A tyrosine on one of the target's helices was the landmark of this binding site, with four side chains of the starting binder gathered around its ring. The target was an Aspergillus protein annotated as similar to An14g03060, and the binder was a 63-residue minibinder with three helices.

Target sequence: MTGSKSFVGAFAPRPSGKPYASTADMVMELNMLTETMKDMTSQIEQYQGGMSNLLYLTGGTYKVYDSALIAQKRIASTEVTEGRDEEDQVLTATYEMINALTQAIVATASKAPFVKKIPSGSSIVQAVLRKIYEAKEGLRAALLRHCANGFTSEILELLRDFEQRYTDMMSDLRA

Starting binder: MTRRERLRRIREALREIYSEALSGSPDDEELIERAVDFFMGVLKEAFGGIDPEDLDEFLEEIQ

Modelled complex:
């Protein structure tokens, strides 16, 4: 008995690797991921220290990580978006998602003083953030391949801002 | 205490925390176990190979 169990028959299995039936479905799932990131940001902003509270946040962080990996696989299985309107919807959802993730990074950075007071706290947070970064890179690559005309200059600028903030935070946690 | 017992205690504490953090999901038990497995991977990375001293310090913080 390996993997996932204890399901009642009413719960649907995860749709890993299944293509999206439509661009609207893909956009909806990207928007749900964005909302999960915003919820995480709110929780991070309320964090006032402590290992148990930190571990609680890593549970919510796992939801983001897991959802990003599922979305990545489903996007990779979905035919490239060819309509201008559909591509614009995907690009808009991509922009909003990267912005939400950037805000989560900003919130996390603001809590570095609390994290540093916890034994191994900085190392734990850095390891979590590396997992998030890997998931973000996989999802970014899948979205880039999916959009025939590539990312907008606004998305590229936002990605550069994310990279700078991520790098600064990882460096600060090392100190 | 053995390394195995330390890891077991860590998993139990995580399971308790995550049952609250992830409650309301249709697949709570499976999601919780995946989240525990995720964090155990985080812990191994954070400690760079699991040193008994690091595990003891961590256990003190969560007990």
């Amino acid at each position: 008995m390996t993997g996932s169990k204890s399901f009642v028959g009413a719960f649907a299995p995860r749709p890993s690797g299944k293509p999206y039936a439509s661009t609207a479905d893909m956009v909806m799932e990207l928007n749900m991921l964005t909302e999960t990131m915003k919820d995480m940001t709110s929780q991070i902003e309320q964090y006032q220290g402590g290992m148990s509270n930190l571990l609680y946040l890593t549970g919510g962080t796992y939801k983001v990580y897991d959802s990003a990996l599922i979305a990545q696989k489903r996007i990779a299985s979905t035919e490239v978006t060819e309509g201008r309107d559909e591509e614009d919807q995907v690009l808009t959802a991509t922009y909003e998602m990267i912005n939400a993730l950037t805000q989560a990074i900003v919130a996390t950075a603001s809590k570095a003083p609390f994290v540093k007071k916890i034994p191994s706290g900085s190392s734990i947070v850095q390891a979590v953030l590396r997992k998030i970064y890997e998931a973000k890179e996989g999802l970014r690559a899948a979205l880039l391949r999916h959009c025939a005309n590539g990312f907008t200059s606004e998305i590229l600028e936002l990605l550069r801002d994310f990279e700078q903030r991520y790098t600064d935070m990882m460096s600060d946690l090392r100190a | 205490m053995t390394r195995r017992e330390r890891l077991r205690r860590i998993r139990e504490a995580l399971r308790e925390i995550y049952s609250e953090a992830l409650s309301g999901s249709p697949d709570d038990e499976e999601l919780i176990e995946r989240a525990v497995d995720f964090f155990m991977g985080v812990l191994k990375e954070a400690f760079g190979g699991i040193d008994p001293e690091d595990l003891d310090e961590f256990l003190e913080e969560i007990q």

All structures and outcomes described here were computed predictions, and none was tested by experiment.

That landmark was the target's Tyr62, and its neighbors were Leu31, Arg34, Ala35 and Phe38 on the binder's second helix, which ran on across the target's Ile124, Ala127 and Val128. The binder's first helix lay along the target's Leu55, Tyr56 and Gly59, and its third reached the target's Met51 and Pro119. Each variant was made from the best design so far and compared with it.

## Tyrosine 18 to phenylalanine

Once tyrosine 18 in the binder's first helix was changed to phenylalanine, predicted affinity stayed about the same. Tyr18 had formed a hydrogen bond with the target's Thr58 and rested against its Gly59. Phenylalanine, which lacks the hydroxyl, lost the bond but kept the contact with Gly59. Elsewhere, the binder's Ile62 lost touch with the target's Met51.

A glycine leaves room on a helix surface for a flat ring, and the result suggested that this fit mattered more than the hydrogen bond. Tyr18 was retained.

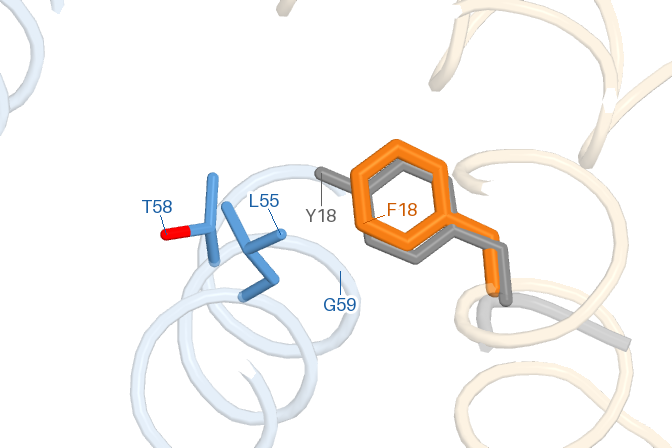
Tyrosine 18 to phenylalanine, with the old side chain in gray, the new one in orange, and the target's Leu55, Thr58 and Gly59 in blue. Each close-up shows one of several predicted models, with close polar atoms joined by dashes; the text counts only contacts that most of the models share.

## Leucine 22 to methionine

Changing leucine 22 to methionine, a turn farther along the first helix, was expected to weaken the complex. Both side chains lay against the target's Gly59 and Lys63, so the contacts did not explain the loss. Methionine is more flexible than leucine and may have paid more to settle into the same place. The change was dropped.

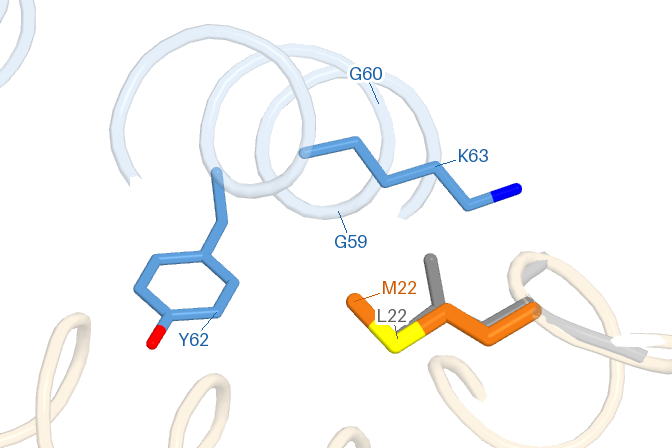
Leucine 22 to methionine, beside the target's Gly59, Gly60, Tyr62 and Lys63.

## Glutamate 20 to tryptophan

For glutamate 20 to tryptophan, also in the first helix, the computed verdict on binding was strongly unfavorable. Glu20 had leaned on the target's Tyr56, and tryptophan did the same without finding another partner. Meanwhile, the binder's Leu22 came away from the target's Lys63.

An aromatic ring beside a tyrosine can look attractive, but here the bulk may have disturbed how the helix sat, and it also replaced a charge well suited to water. Glu20 stayed.

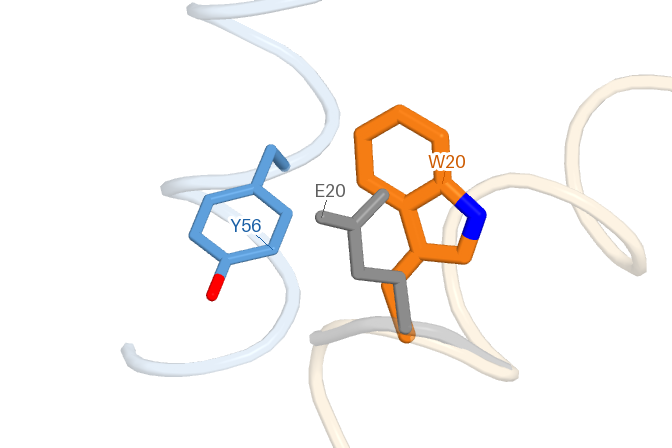
Glutamate 20 to tryptophan, next to the target's Tyr56.

## Phenylalanine 39 to isoleucine

The predicted binding outlook for phenylalanine 39 to isoleucine, in the second helix, was neutral. Phe39 had nestled against the target's Leu55, Thr58 and Ile124, whereas the shorter isoleucine only grazed these residues and Val128.

The binder shifted, bringing its Ile17 onto the target's Ser52 and its Leu31 onto the target's Lys63 and Asp66. In exchange, it gave up the hydrogen bond from Arg34 to the target's Tyr62, along with the contacts of Phe38 with the target's Tyr65 and of Val42 with the target's Val128. Gains and losses may have canceled, and Phe39 was kept.

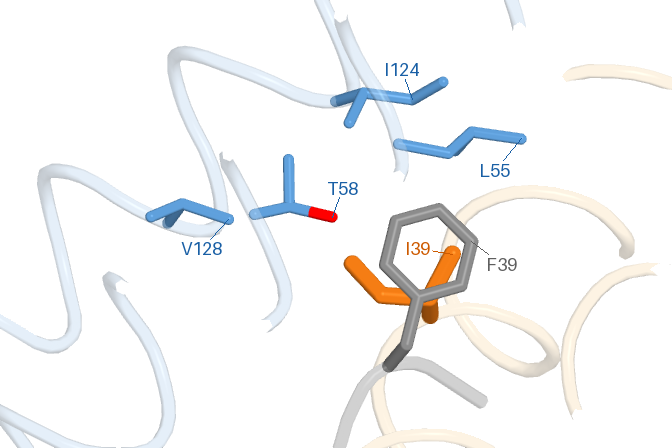
Phenylalanine 39 to isoleucine, among the target's Leu55, Thr58, Ile124 and Val128.

## Phenylalanine 38 to isoleucine

Introduced into the best design so far, phenylalanine 38 to isoleucine produced a large loss in predicted binding. From the second helix, Phe38 had bridged two target helices, touching Tyr62 and Tyr65 on one and Lys131 on the other. Isoleucine reached only the tyrosines.

The binder moved as well. Its Leu31 slid from the target's Tyr62 to Lys63 and Asp66, its Tyr18 met Tyr62, its Arg34 lost the hydrogen bond to that tyrosine, and its Leu22 left Lys63. A short, branched side chain apparently could not span the gap as a ring had. The variant was set aside.

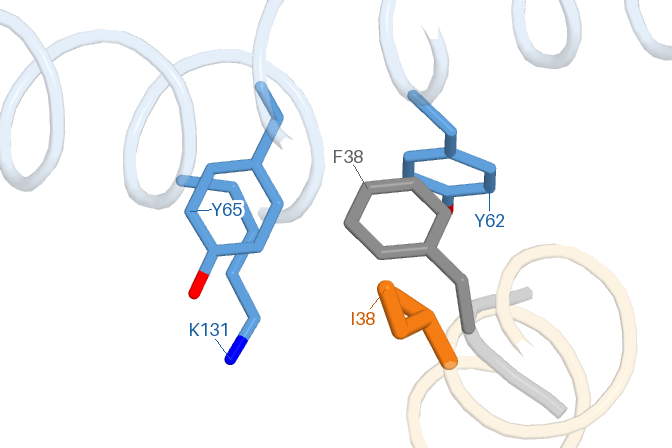
Phenylalanine 38 to isoleucine, with the target's Tyr62, Tyr65 and Lys131.

## Alanine 35 to leucine

In terms of modelled binding, alanine 35 to leucine made the binder far inferior to the best design so far. The small methyl group of Ala35, on the second helix, had sat directly against the target's Tyr62. Leucine touched both Tyr62 and the target's Phe7, but the binder was displaced.

New contacts joined the binder's Tyr18, Leu31 and Val42 to the target's Phe7, Phe11 and Lys131, respectively. On the binder's first helix, however, Ile17 lost the target's Leu55 and Tyr56, and Tyr18 lost the target's Gly59. Leucine probably acted as a wedge where there was little room, and Ala35 remained.

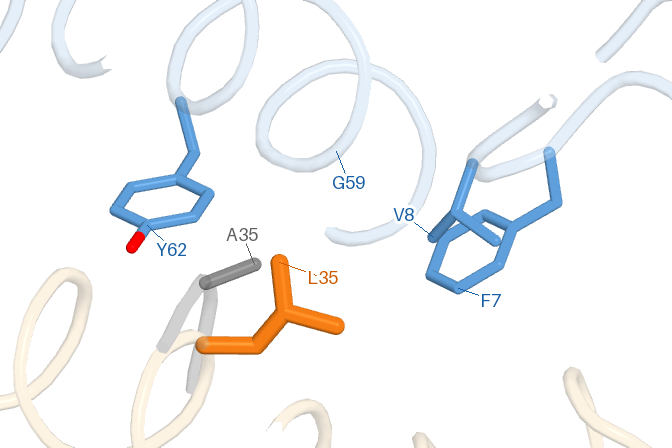
Alanine 35 to leucine, near the target's Phe7, Val8, Gly59 and Tyr62.

## Phenylalanine 38 to tryptophan

With phenylalanine 38 changed to tryptophan, predicted affinity was higher. Trp38 kept the contacts that phenylalanine had made with the target's Tyr62, Tyr65 and Lys131, and added Thr58 and Val128, one on each target helix.

The larger double ring seemed to fill the groove between those helices more completely. That reading also fitted the isoleucine variant: the shortest of the three side chains reached least and fared worst, while the largest reached farthest and fared best. Trp38 was carried forward in the new best design so far.

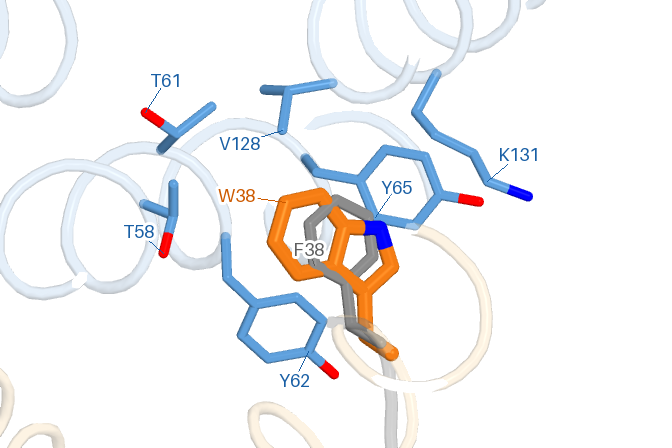
Phenylalanine 38 to tryptophan, amid the target's Thr58, Thr61, Tyr62, Tyr65, Val128 and Lys131.

## Isoleucine 62 to valine

Isoleucine 62 to valine, at the end of the binder's third helix, was expected to leave the strength of the complex essentially unchanged. Isoleucine had touched the target's Met51 and Leu55, and valine, one carbon smaller, kept only Leu55. Farther off, the binder's Arg34 made contact with the target's Arg14. The end of the chain seemed to tolerate a small trim, but with nothing gained, Ile62 stayed.

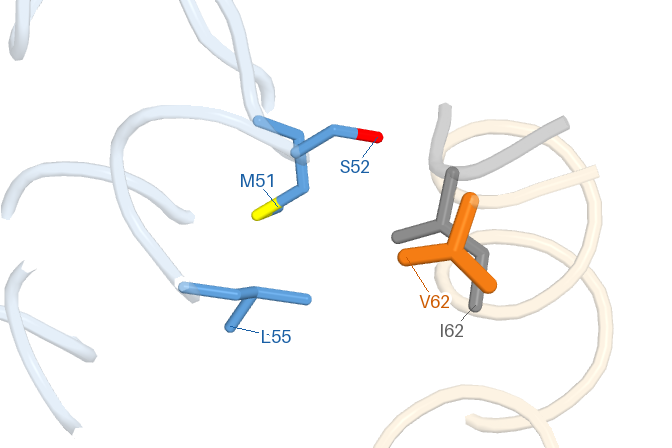
Isoleucine 62 to valine, beside the target's Met51, Ser52 and Leu55.

## Isoleucine 50 to tyrosine

For isoleucine 50 to tyrosine, in the loop between the binder's second and third helices, the predicted binding verdict was favorable. Neither residue made lasting contact with the target, so the interface offered no explanation. Tyrosine might have steadied the loop or suited a partly exposed position better, though both ideas were conjecture. Tyr50 joined Trp38 in the best design so far.

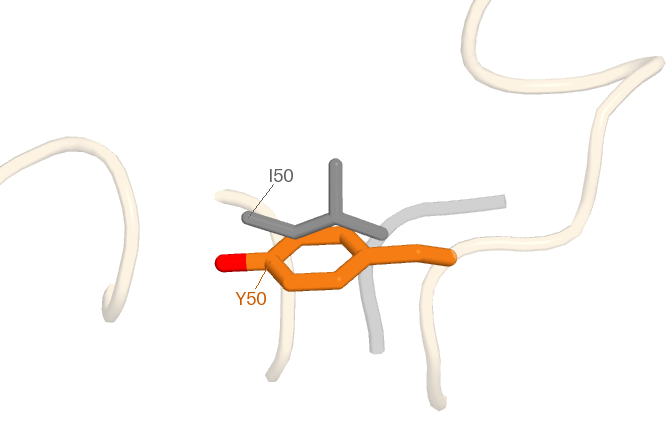
Isoleucine 50 to tyrosine, with no target residue near enough to be drawn.

## Serine 23 to alanine

The computed outlook for serine 23 to alanine was neutral for binding. This position lay in the loop after the binder's first helix, and neither side chain held a steady contact with the target. The serine hydroxyl appeared to contribute little, and the change was not adopted.

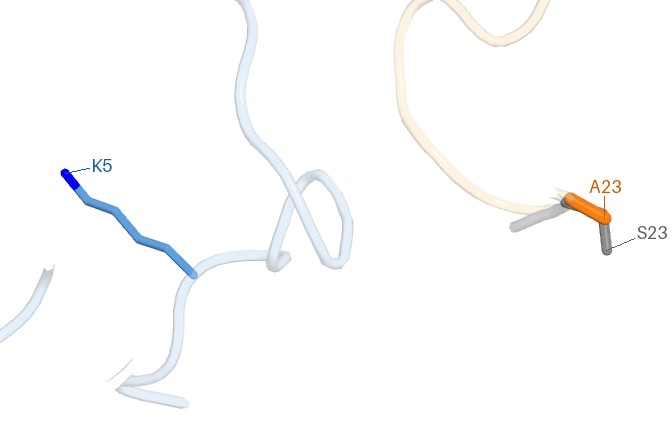
Serine 23 to alanine, shown with the target's Lys5.

## Leucine 31 to glutamate

Placed in the second helix of the best design so far, leucine 31 to glutamate produced no net change in predicted binding. Leu31 had pressed against the target's Tyr62, while glutamate merely brushed Tyr62 and Lys63. The binder's Trp38 traded the target's Lys131 for Thr61, and its Val42 picked up the target's Ala127.

The salt bridge between the binder's Arg34 and the target's Asp66 also disappeared, perhaps because the new negative charge competed for the arginine. Either the lost contacts were worth little or the new ones made up for them. Leu31 was kept.

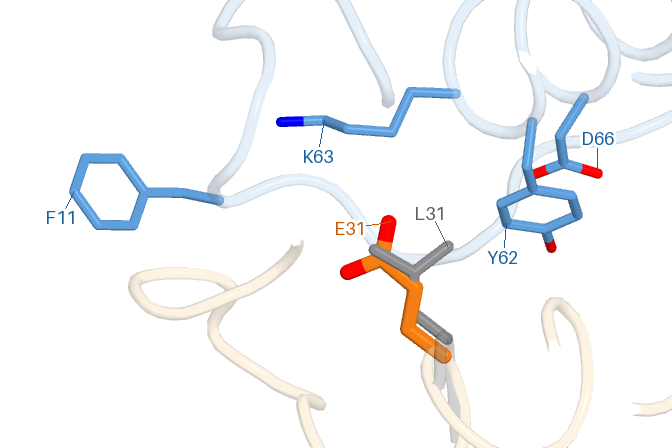
Leucine 31 to glutamate, near the target's Phe11, Tyr62, Lys63 and Asp66.

## Proline 26 to aspartate

In expected binding, proline 26 to aspartate left the binder on par with the best design so far. Pro26, in the first loop, had only skimmed the target's Phe11, and aspartate found no regular partner. The binder's Val42 again gained the target's Ala127. The loop probably left the new charge facing water, where it made little difference. Pro26 remained.

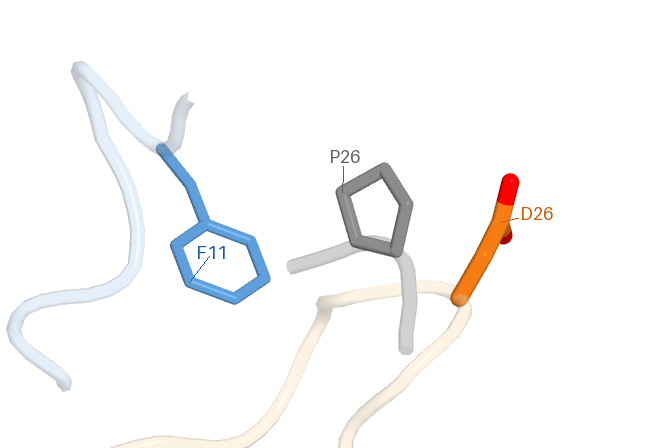
Proline 26 to aspartate, with the target's Phe11.

## Leucine 14 to proline

Once leucine 14 in the binder's first helix became proline, predicted affinity was much lower. Leucine had made a hydrophobic contact with the target's Leu55, and proline kept no stable hold on the target. The binder's Glu20 also parted from the target's Tyr56, and its Phe39 from the target's Ile124.

Proline cannot donate the backbone hydrogen bond that a helix relies on, so a distorted helix was a plausible reason for losses so far from the change. The variant was discarded.

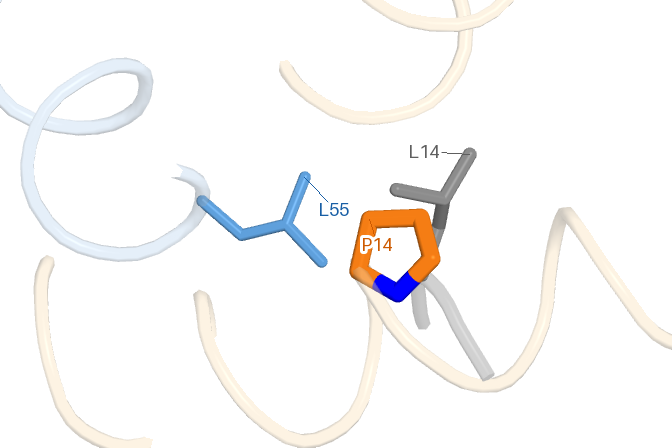
Leucine 14 to proline, opposite the target's Leu55.

## Glutamate 61 to glutamine

Glutamate 61 to glutamine, in the third helix, was predicted to leave the complex about as strong as before. The two side chains have nearly the same shape, and both lay against the target's Met51 and Pro119. With these nonpolar partners, the contact apparently did not depend on the charge. Glu61 was retained.

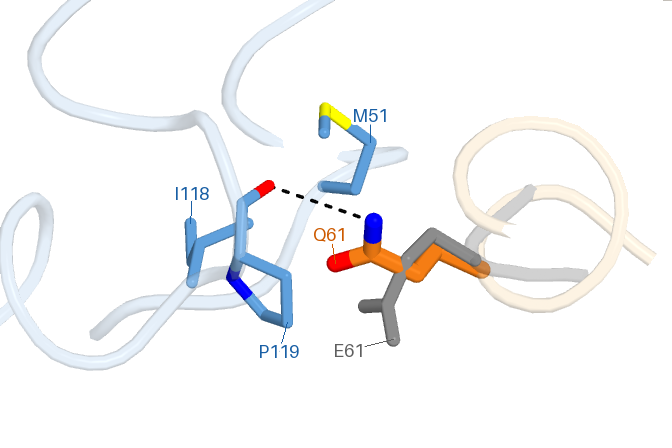
Glutamate 61 to glutamine, alongside the target's Met51, Ile118 and Pro119.

## Tyrosine 18 to glutamate

The modelled verdict on tyrosine 18 to glutamate was strongly unfavorable for binding. Tyr18 had covered the target's Thr58 and Gly59 and formed a hydrogen bond with the threonine. The variant could not be placed on the target with confidence, so its contacts were unknown.

Since phenylalanine had been tolerated here, the likely trouble was the loss of the ring, the arrival of a charge at a closely packed surface, or both. Tyr18 stayed.

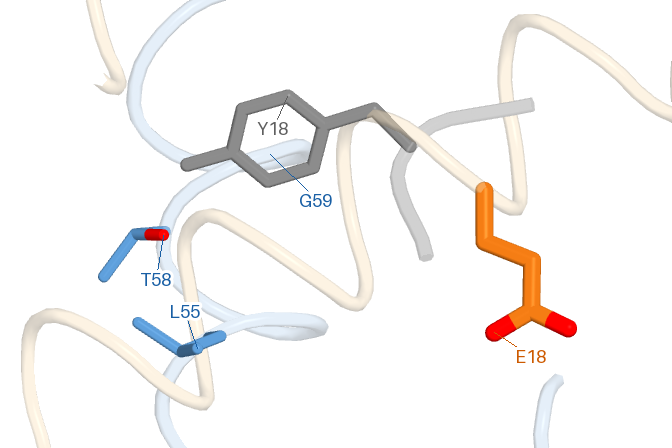
Tyrosine 18 to glutamate, with the variant laid onto the earlier design's pose beside the target's Leu55, Thr58 and Gly59.

## Serine 25 to methionine

The predicted binding outlook for serine 25 to methionine, in the first loop, was neutral. Serine had scarcely reached the target's Lys63, and the longer methionine settled against it, but the binder's Leu22 lost the target's Gly59. One contact seemed to have been traded for another, and the change was not kept.

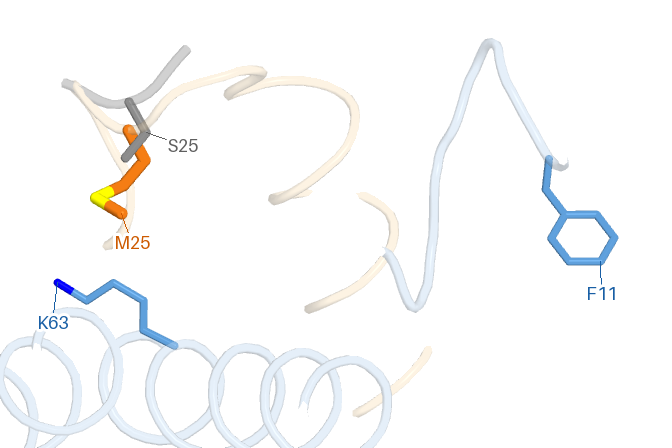
Serine 25 to methionine, near the target's Phe11 and Lys63.

## The final design and its lessons

The best design overall carried two changes, phenylalanine 38 to tryptophan and isoleucine 50 to tyrosine. It was predicted to bind far better than the starting binder, and its interface was modelled with confidence.

Final binder: MTRRERLRRIREALREIYSEALSGSPDDEELIERAVDWFMGVLKEAFGGYDPEDLDEFLEEIQ

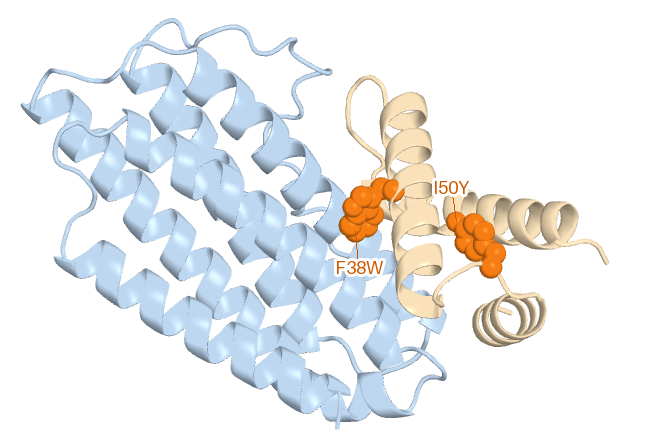
The whole final complex, with the target in pale blue, the binder in pale orange, and the changed side chains, Trp38 and Tyr50, as orange spheres.

The predictions favored a binder that filled the groove beside the target's Tyr62 with a large aromatic side chain at position 38, where tryptophan was the best of those tried. They also favored a small residue at binder position 35, an aromatic ring at 18 over the target's Gly59, leucine at 14 against the target's Leu55, and leucine over methionine at 22. Tyrosine was preferred to isoleucine at loop position 50, for no reason visible in the contacts.

The binder's Phe39, Val42, Leu43 and Phe58 covered the hydrophobic patch formed by the target's Met51, Leu55, Ile124 and Val128, although only position 39 was varied, and it accepted isoleucine. Salt bridges linked the binder's Arg34 and Glu45 to the target's Asp66 and Arg130, but their worth was never isolated. Binder positions 23, 25, 26, 31, 61 and 62 each tolerated the one change tried. What the predictions most strongly disfavored was added bulk at 35, tryptophan at 20, a short branched side chain at 38, a negative charge in place of the ring at 18, and proline at 14 within the first helix.